A tryptophan lies exposed on the surface of this target, ringed by arginines and lysines, and any binder that settles here has to satisfy both the flat aromatic ring and the positive charge around it. The target is a bacterial WGR domain-containing protein. The binder is a small protein of 89 residues that lays one helix and one strand across the site. The structures below are computed models, and whether each change helped or hurt binding was likewise predicted by computer, with no measurement to confirm it.

Target sequence: MICLKTAYLECRIPERNRAAFYSLIAGRDLFGLILIRHWGRIGTRGQPKLRHRYTSESELMKDFQRVLKKRLRHRYRVRRSLNHEANHSNLNPYPGNSISEHRC

Starting binder: SKYKEIHGKFQKLFDDLEDRWMDDPEQVVKDVIKEAKKIIKEVEELKKESGTATAKLTVTKKDGKYYIYIYVYMNDNNNFYFIYEFIYM

Here is the predicted structure of the unmutated complex.
């Protein structure tokens, strides 16, 4: 699978016994455009991945941003992200820019 | 379009699951199954109007875990389709 954009987030609220992760992947596999949502309690395998297929890259990225924005409003914080668009850096990140070799 | 509306309903359904799964997991699973059945009926009605649409819900409970499979395929002039698959425990 080729990743177009990814975000890994965590939400920790000790007074509510909340330690949650959220993984969000927008990419392309053998069957086309896909959004993958994966969440759960930190330290566990979590829930199985939800897979949503799209025929339009713009619709995929709209949903990616919608879901990301909602998690940020629910006190999640981004821990890792990957963006194939060079919005601030073209810095030869060979793993991140080698689409054929990149593993999400 | 009707296809976008159904897509939005499934998105809201899974947003609610993600919001509630730590607080009341047994009830949220029951709510998800109930609401998914309603949305699937909408897909069946859409099938009658033309275009390609199908949906399937499978629920299995094994070793105290719920295995919920939702498959939805909808295709119109906009070529919208989606497939959902998840297991809840």
């Amino acid at each position: 699978m080729i990743c177009l954009k990814t975000a890994y987030l965590e939400c920790r609220i000790p007074e509510r016994n909340r330690a949650a992760f959220y993984s969000l992947i927008a990419g392309r596999d053998l069957f086309g455009l896909i959004l993958i949502r994966h969440w759960g309690r930190i330290g566990t395998r979590g829930q199985p991945k939800l897979r949503h297929r799209y025929t339009s890259e713009s619709e995929l990225m709209k949903d990616f941003q919608r879901v990301l924005k909602k998690r940020l409003r629910h006190r999640y914080r981004v821990r890792r992200s990957l963006n194939h668009e060079a919005n601030h850096s073209n810095l030869n990140p060979y793993p991140g820019n080698s689409i054929s070799e990149h593993r999400c | 379009s009707k296809y976008k509306e159904i897509h939005g309903k499934f998105q809201k359904l899974f947003d609610d699951l993600e919001d509630r799964w730590m607080d009341d997991p047994e009830q949220v699973v029951k709510d998800v199954i109930k609401e998914a059945k309603k949305i699937i009926k909408e897909v069946e009605e859409l099938k009658k109007e033309s275009g390609t649409a199908t949906a399937k819900l499978t629920v299995t409970k094994k070793d105290g875990k719920y295995y919920i499979y939702i498959y939805v395929y909808m295709n119109d002039n906009n070529n919208f389709y989606f497939i959902y698959e998840f297991i809840y425990m």

The tryptophan is Trp39 of the target. In the starting model, the binder's first helix covered it with Leu17, Glu18 and Trp21. Glu18 also reached the target's Tyr22 and Arg37, while Asp15 and Asp19 paired with basic residues nearby. Along the other edge, the binder's last strand ran past target residues 47 to 52, with Phe86 against Leu50 and Glu85 paired with Arg51.

The first design combined Tyr81 to Phe with Glu85 to Asp, both on the binder's last strand. Tyr81 had only grazed the target's Thr55, while Glu85 held a salt bridge with Arg51. Per the run, this pair of substitutions appears to be roughly neutral for binding, so the incumbent stayed as it was. In the model Phe81 leaned on Arg53, and Asp85 lost the salt bridge but rested against Leu50. Asp carries the same charge on a shorter side chain, which may be why the pairing lapsed.

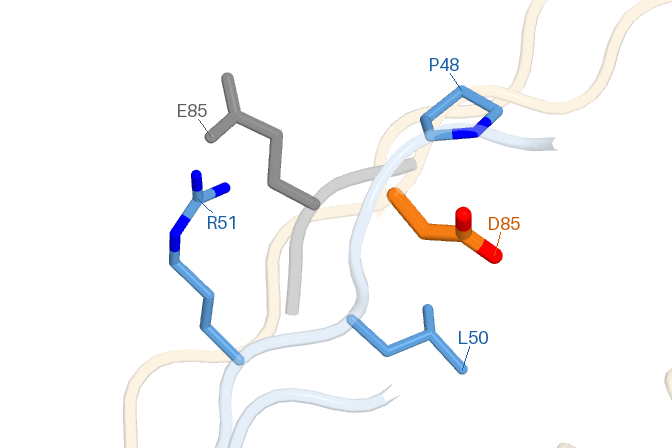
Glu85 to Asp on the binder, with the target's Pro48, Leu50 and Arg51; the old side chain is gray, the new one orange and the target's residues blue. Dashes in these pictures mark polar contacts in a single prediction; the text goes by what most predictions agree on, which may be fewer bonds.

Next came Asp15 to Glu on the helix, together with Tyr84 to Asn on the strand. Asp15 bridged the target's Arg37, Arg66 and Lys70, and Tyr84 packed on His52. The binder was changed by both at once, and the predicted consequence was impaired binding; neither was kept. Glu15 held all three salt bridges, but Asn84 found no lasting partner. Losing the aromatic contact with His52 may have contributed, though the two substitutions were not tested apart.

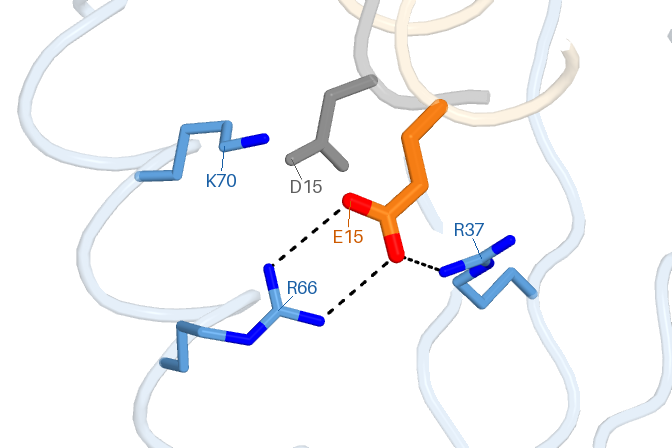
Asp15 to Glu on the binder, with the target's Arg37, Arg66 and Lys70.

The following design changed Ile83 to Glu and Phe86 to Tyr. Ile83 had brushed against the target's Arg51, His52 and Arg53, and Phe86 packed on Leu50. Binding to the target under this pair was predicted to be improved, and both substitutions were carried forward. Residue 83 now paired with Arg51 backbone to backbone, while Tyr86 made only light contact with Gln47 and Pro48. An acidic side chain probably suits a stretch containing two arginines better than a greasy one does.

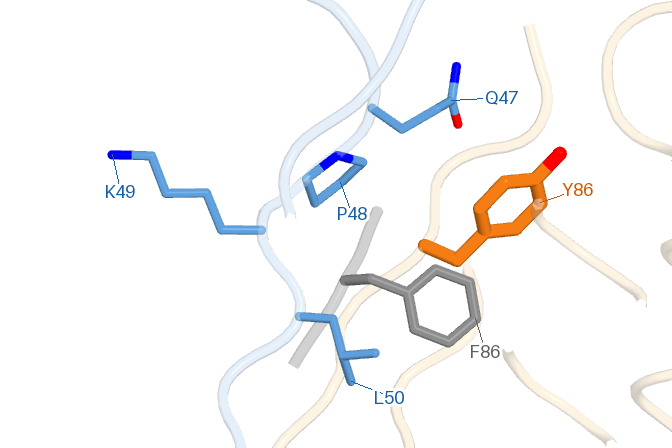
Phe86 to Tyr on the binder, with the target's Gln47, Pro48, Lys49 and Leu50.

Three substitutions then arrived together: Met22 to Glu, Phe80 to His and Tyr86 to Leu. Met22 packed on the target's Arg18, Ala20 and Arg41, Phe80 skimmed Arg53, and Tyr86 had its light touch on Gln47 and Pro48. The trio was predicted to render the binder more potent, and all three joined the incumbent. Glu22 formed a salt bridge with Arg18 and Leu86 packed on Leu50, while His80 had no stable contact. Opposite charge at 22 and matching greasy surfaces at 86 are both plausible contributors.

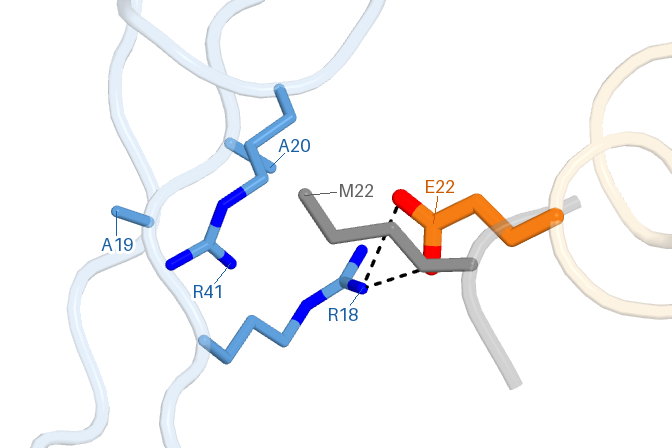
Met22 to Glu on the binder, with the target's Arg18, Ala19, Ala20 and Arg41.

Leu17 to Arg was paired with Ile87 to Leu. Leu17 sat against the target's Trp39, and residue 87 was joined to Lys49 backbone to backbone. Probably, the two together leave the binder binding the target much less tightly, and the incumbent stood. Leu87 kept its backbone pairing, but Arg17 had no steady contact and Asp19 lost its salt bridge with Lys70. A positive charge is likely a poor fit for a site already so rich in arginine and lysine.

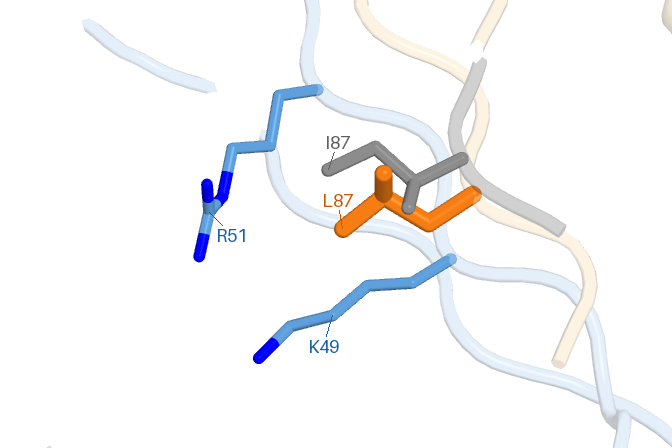
Ile87 to Leu on the binder, with the target's Lys49 and Arg51.

Two acids on the helix changed next: Glu18 to Leu and Glu22 to Lys. Glu18 hydrogen-bonded to the target's Tyr22, paired with Arg37 and lay against Trp39; Glu22 bridged Arg18. Together they were a large predicted loss for binding, and neither was retained. The model could not place this binder reliably, so its new contacts cannot be read. Removing two negative charges that faced arginines is a likely part of the cause.

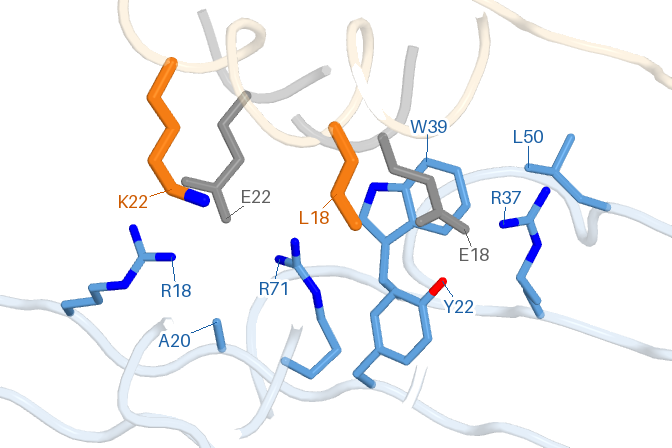
Glu18 to Leu and Glu22 to Lys on the binder, with the target's Arg18, Tyr22, Arg37, Trp39, Leu50 and Arg71, and Ala20.

Another design took Glu18 to Lys, alongside Tyr81 to Leu. Glu18 had the same contacts with Tyr22, Arg37 and Trp39, and Tyr81 packed on the target's Thr55. Per the run, this combination appears to compromise binding severely, so the incumbent held. Here too the binder's placement was too uncertain to interpret. Reversing the charge at 18 would be expected to set lysine against Arg37.

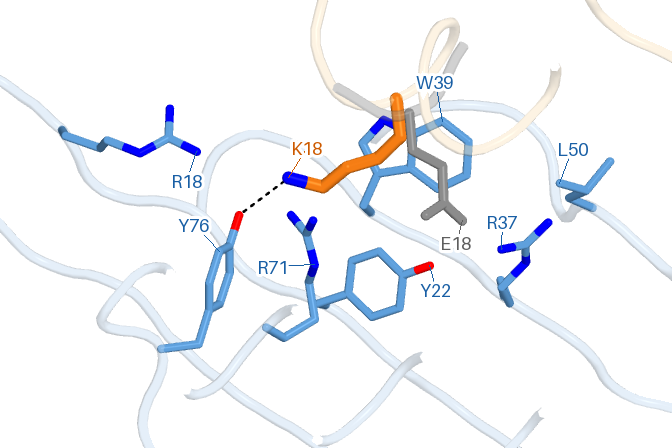
Glu18 to Lys on the binder, with the target's Arg18, Tyr22, Arg37, Trp39, Leu50, Arg71 and Tyr76.

Leu17 to Asn and Glu18 to Gln altered neighboring positions, one resting on Trp39 and the other linking Trp39, Tyr22 and Arg37. The binder was changed by both, and what followed was a large predicted impairment. Neither was adopted. Asn17 lost its hold on the target, while Gln18 stayed on Trp39 without the bonds to Tyr22 and Arg37. Gln is nearly the size of Glu but uncharged, so the missing charge probably mattered, as may the polar group at 17.

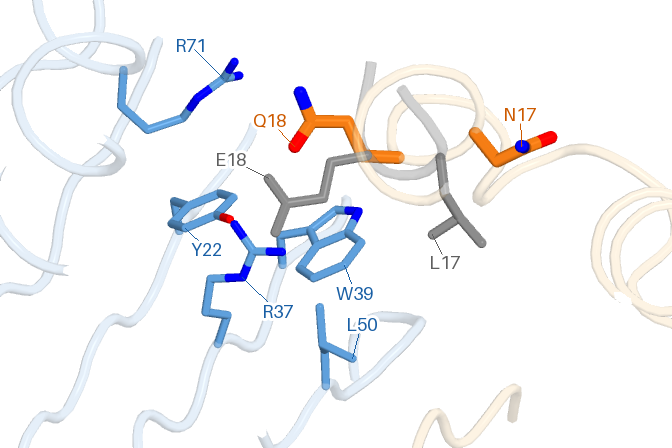
Leu17 to Asn and Glu18 to Gln on the binder, with the target's Tyr22, Arg37, Trp39, Leu50 and Arg71.

Asp15 to Glu returned, this time with Trp21 to Phe. Asp15 was bridging the target's Arg37 and Arg66, and Trp21 packed on Trp39 and Pro48. Binding under this pair was predicted to be badly impaired, and the incumbent was unchanged. Glu15 paired with Arg66 and Lys70 instead; Phe21 touched Ala20, Trp39 and Gly40 but not Pro48. The smaller ring may cover this surface less fully.

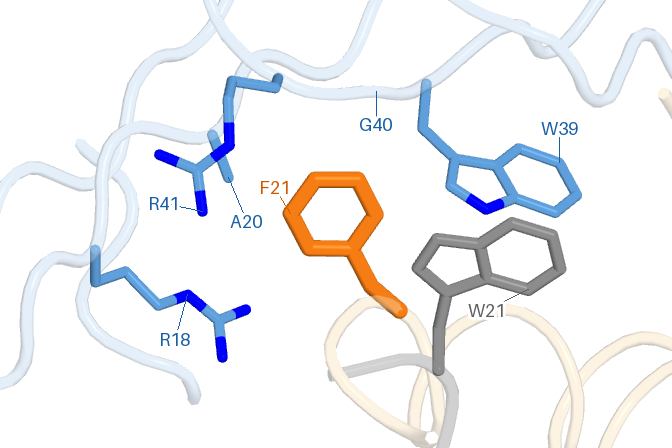
Trp21 to Phe on the binder, with the target's Arg18, Ala20, Trp39, Gly40 and Arg41; the old binder is laid onto the new pose.

At the two ends of the chain, Tyr3 became Phe and Met89 became Glu. Tyr3 had made slight contact with the target's Thr55 and Glu59, and Met89 packed on Gly46. The pair was predicted to render the binder more potent at binding the target, and both were carried forward. Phe3 lost its faint contacts and Glu89 still packed on Gly46, so the contacts do not explain the gain. An added negative charge may simply favor a target this basic.

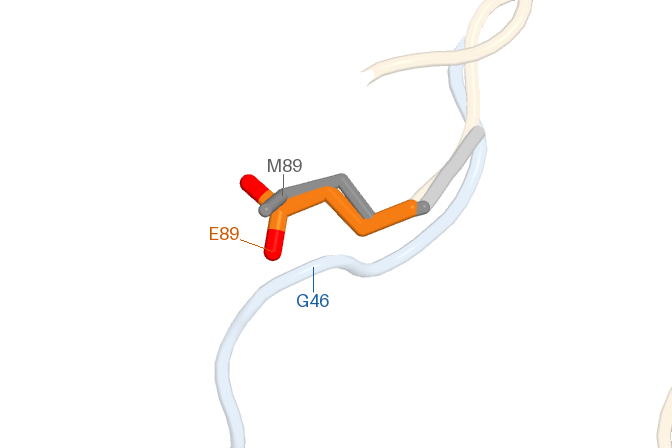
Met89 to Glu on the binder, with the target's Gly46.

Glu18 to Ser came with two strand substitutions, Glu85 to Pro and Ile87 to Ala. Besides Glu18's familiar contacts, residue 85 held Arg51 through both backbone and side chain, and 87 paired with Lys49 by backbone. Probably, this set leaves the binder binding the target far less tightly; the incumbent remained. The pose shifted, both backbone pairings went, and Ser18 kept only packing on Tyr22 and Trp39. Proline is a poor strand former, which likely hurt this edge.

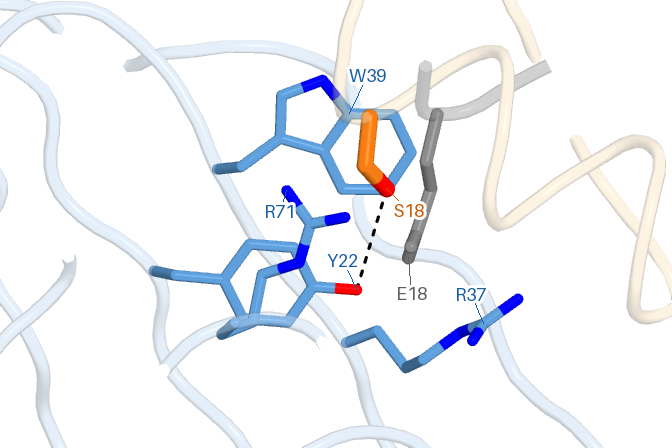
Glu18 to Ser on the binder, with the target's Tyr22, Arg37, Trp39 and Arg71.

Glu18 to Tyr was joined by Tyr81 to Asn, at a position whose backbone bonded to the target's Thr55. The combination was a large predicted loss for binding and was dropped. Tyr18 packed on Arg71 in place of all its former contacts, Asn81 had no firm partner, and Asp19 lost its salt bridges with Lys70 and Arg71. An uncharged ring cannot replace the acid's pairing with Arg37.

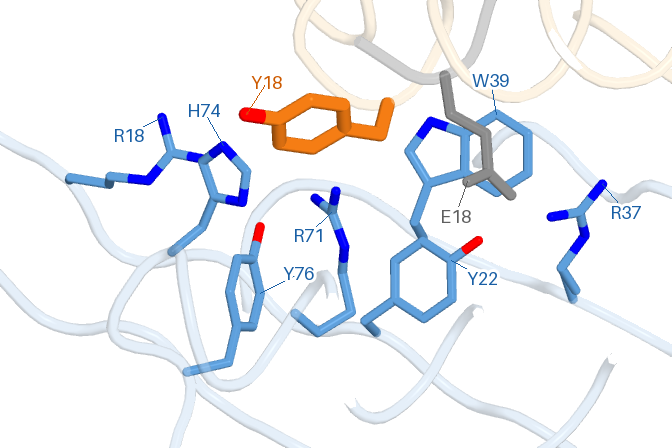
Glu18 to Tyr on the binder, with the target's Arg18, Tyr22, Arg37, Trp39, Arg71, His74 and Tyr76.

The next design held Glu22 to Leu, Tyr81 to Leu and Glu83 to Tyr. Glu22 bridged the target's Arg18, residue 81 bonded to Thr55 through its backbone, and Glu83 gripped Arg53 by backbone and side chain. Per the run, the three together appear to compromise binding heavily, and none was kept. Leu22 packed on Arg18 and Ala20, but Leu81 and Tyr83 made only light contacts. Two lost acid-arginine pairs are a reasonable suspect.

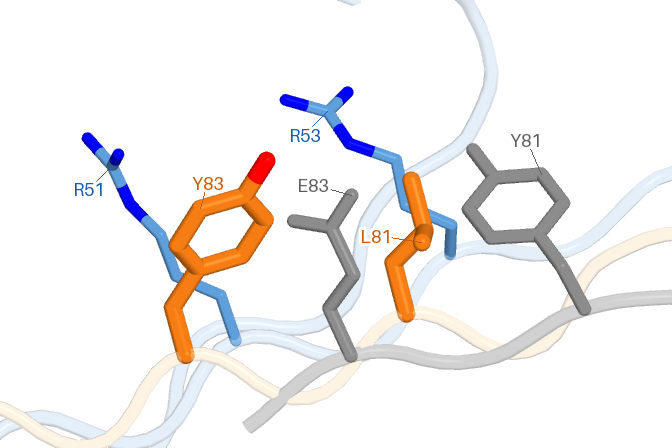
Tyr81 to Leu and Glu83 to Tyr on the binder, with the target's Arg51 and Arg53; the old binder is laid onto the new pose.

His7 to Phe, Trp21 to Phe and His80 to Ile followed. His7 hydrogen-bonded to the target's His52 and packed on it and Tyr54; Trp21 covered Trp39 and Pro48; His80 scarcely met Thr55. The binder was changed by all three, with a large predicted impairment as the result, and the incumbent stood. The pose shifted, leaving Phe7 on His52 and Phe21 on Gln47. Phe cannot make histidine's side-chain hydrogen bond, and Phe21 no longer covered Trp39.

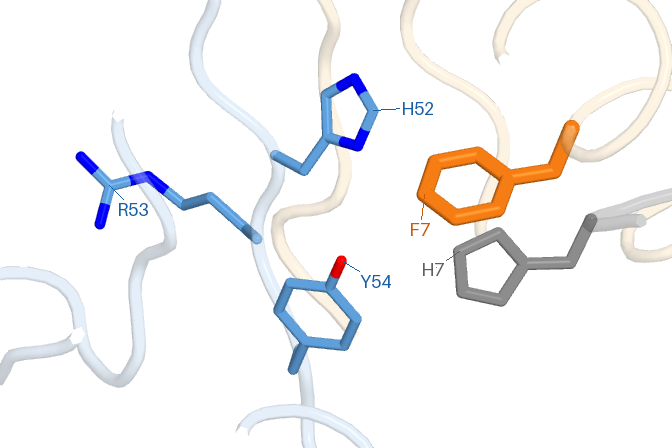
His7 to Phe on the binder, with the target's His52, Arg53 and Tyr54.

Leu17 to Phe was combined with Glu89 to Ile; Leu17 lay on the target's Trp39 and Glu89 on Gly46. Binding under this pair was predicted to be strongly impaired, and neither was carried forward. Phe17 packed on both Trp39 and Pro48, and Ile89 moved to Pro48, displacing Tyr88. The added contacts do not account for the loss, though the bulkier ring may crowd the helix.

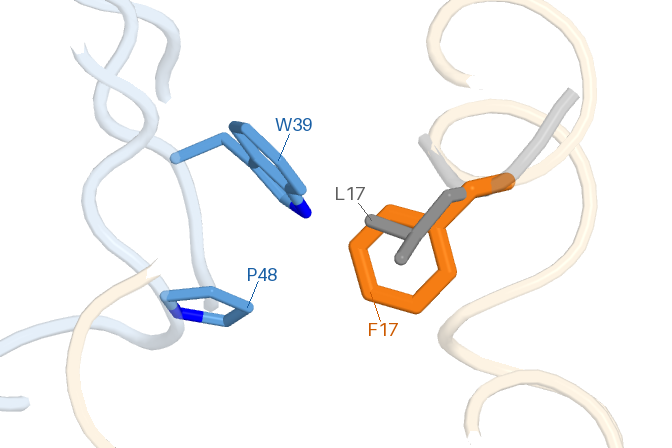
Leu17 to Phe on the binder, with the target's Trp39 and Pro48.

Asp15 to Ser was tried with Phe82 to Tyr. Asp15 bridged the target's Arg37 and Arg66, and Phe82 lightly touched His52 and Arg53. The pair was predicted to render the binder neither more nor less potent, to within a small margin, so the incumbent was retained. Ser15 hydrogen-bonded to Lys70, and Tyr82 had no steady contact. His7 lost its contacts, while Asp23 gained a salt bridge with Arg18, which may have offset some of the missing charge.

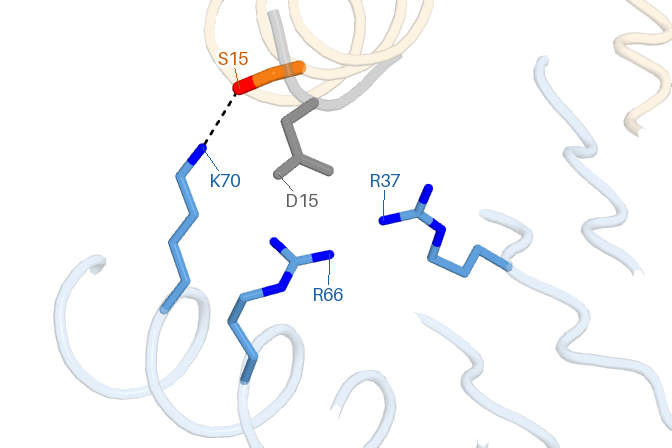
Asp15 to Ser on the binder, with the target's Arg37, Arg66 and Lys70.

The best design of the run was therefore the incumbent carrying Phe3, Glu22, His80, Glu83, Leu86 and Glu89, predicted to bind far better than the starting binder.

Final binder: SKFKEIHGKFQKLFDDLEDRWEDDPEQVVKDVIKEAKKIIKEVEELKKESGTATAKLTVTKKDGKYYIYIYVYMNDNNNHYFEYELIYE

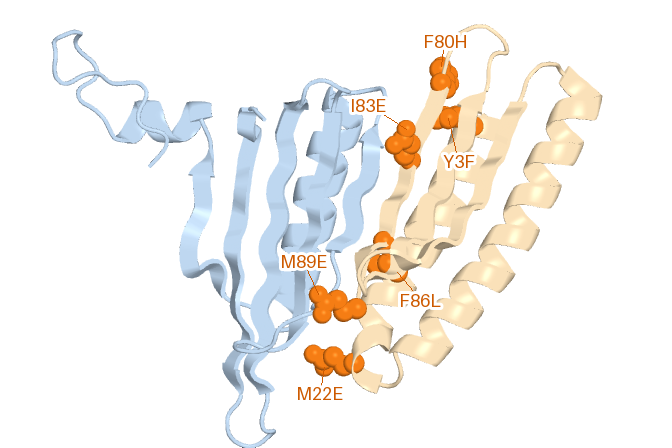
The whole final complex, with the target in pale blue, the binder in pale orange and the side chains that differ from the start as orange spheres.

What the predictions favor at this site is a negatively charged helix with a greasy stripe along it. Glutamate at 18 has the strongest case: Leu, Lys, Gln, Ser and Tyr all appeared in designs with large predicted losses, though always with companions. Leucine at 17 suits Trp39, where Arg, Asn and Phe each featured in heavy losses, so neither charge, polarity nor extra bulk looks welcome. Tryptophan at 21 seems worth keeping, since both designs with Phe there fared badly. Glutamate at 22 arrived with a gain, and Lys or Leu there with losses. Position 15 is more forgiving: Ser was tolerated in one pairing, while Glu appeared only in losing ones.

On the strand, the predictions favor backbone pairing with the target at 83, 85 and 87, an acid at 83 near Arg51 and Arg53, and leucine at 86 against Leu50. Position 85 accepted Asp in a neutral pair, but proline belonged to a heavy loss. An aromatic at 84 and an acid at 89 also look sensible, on thinner evidence. Above all, avoid adding positive charge where the target already supplies so much, and avoid trading away the acids that answer it.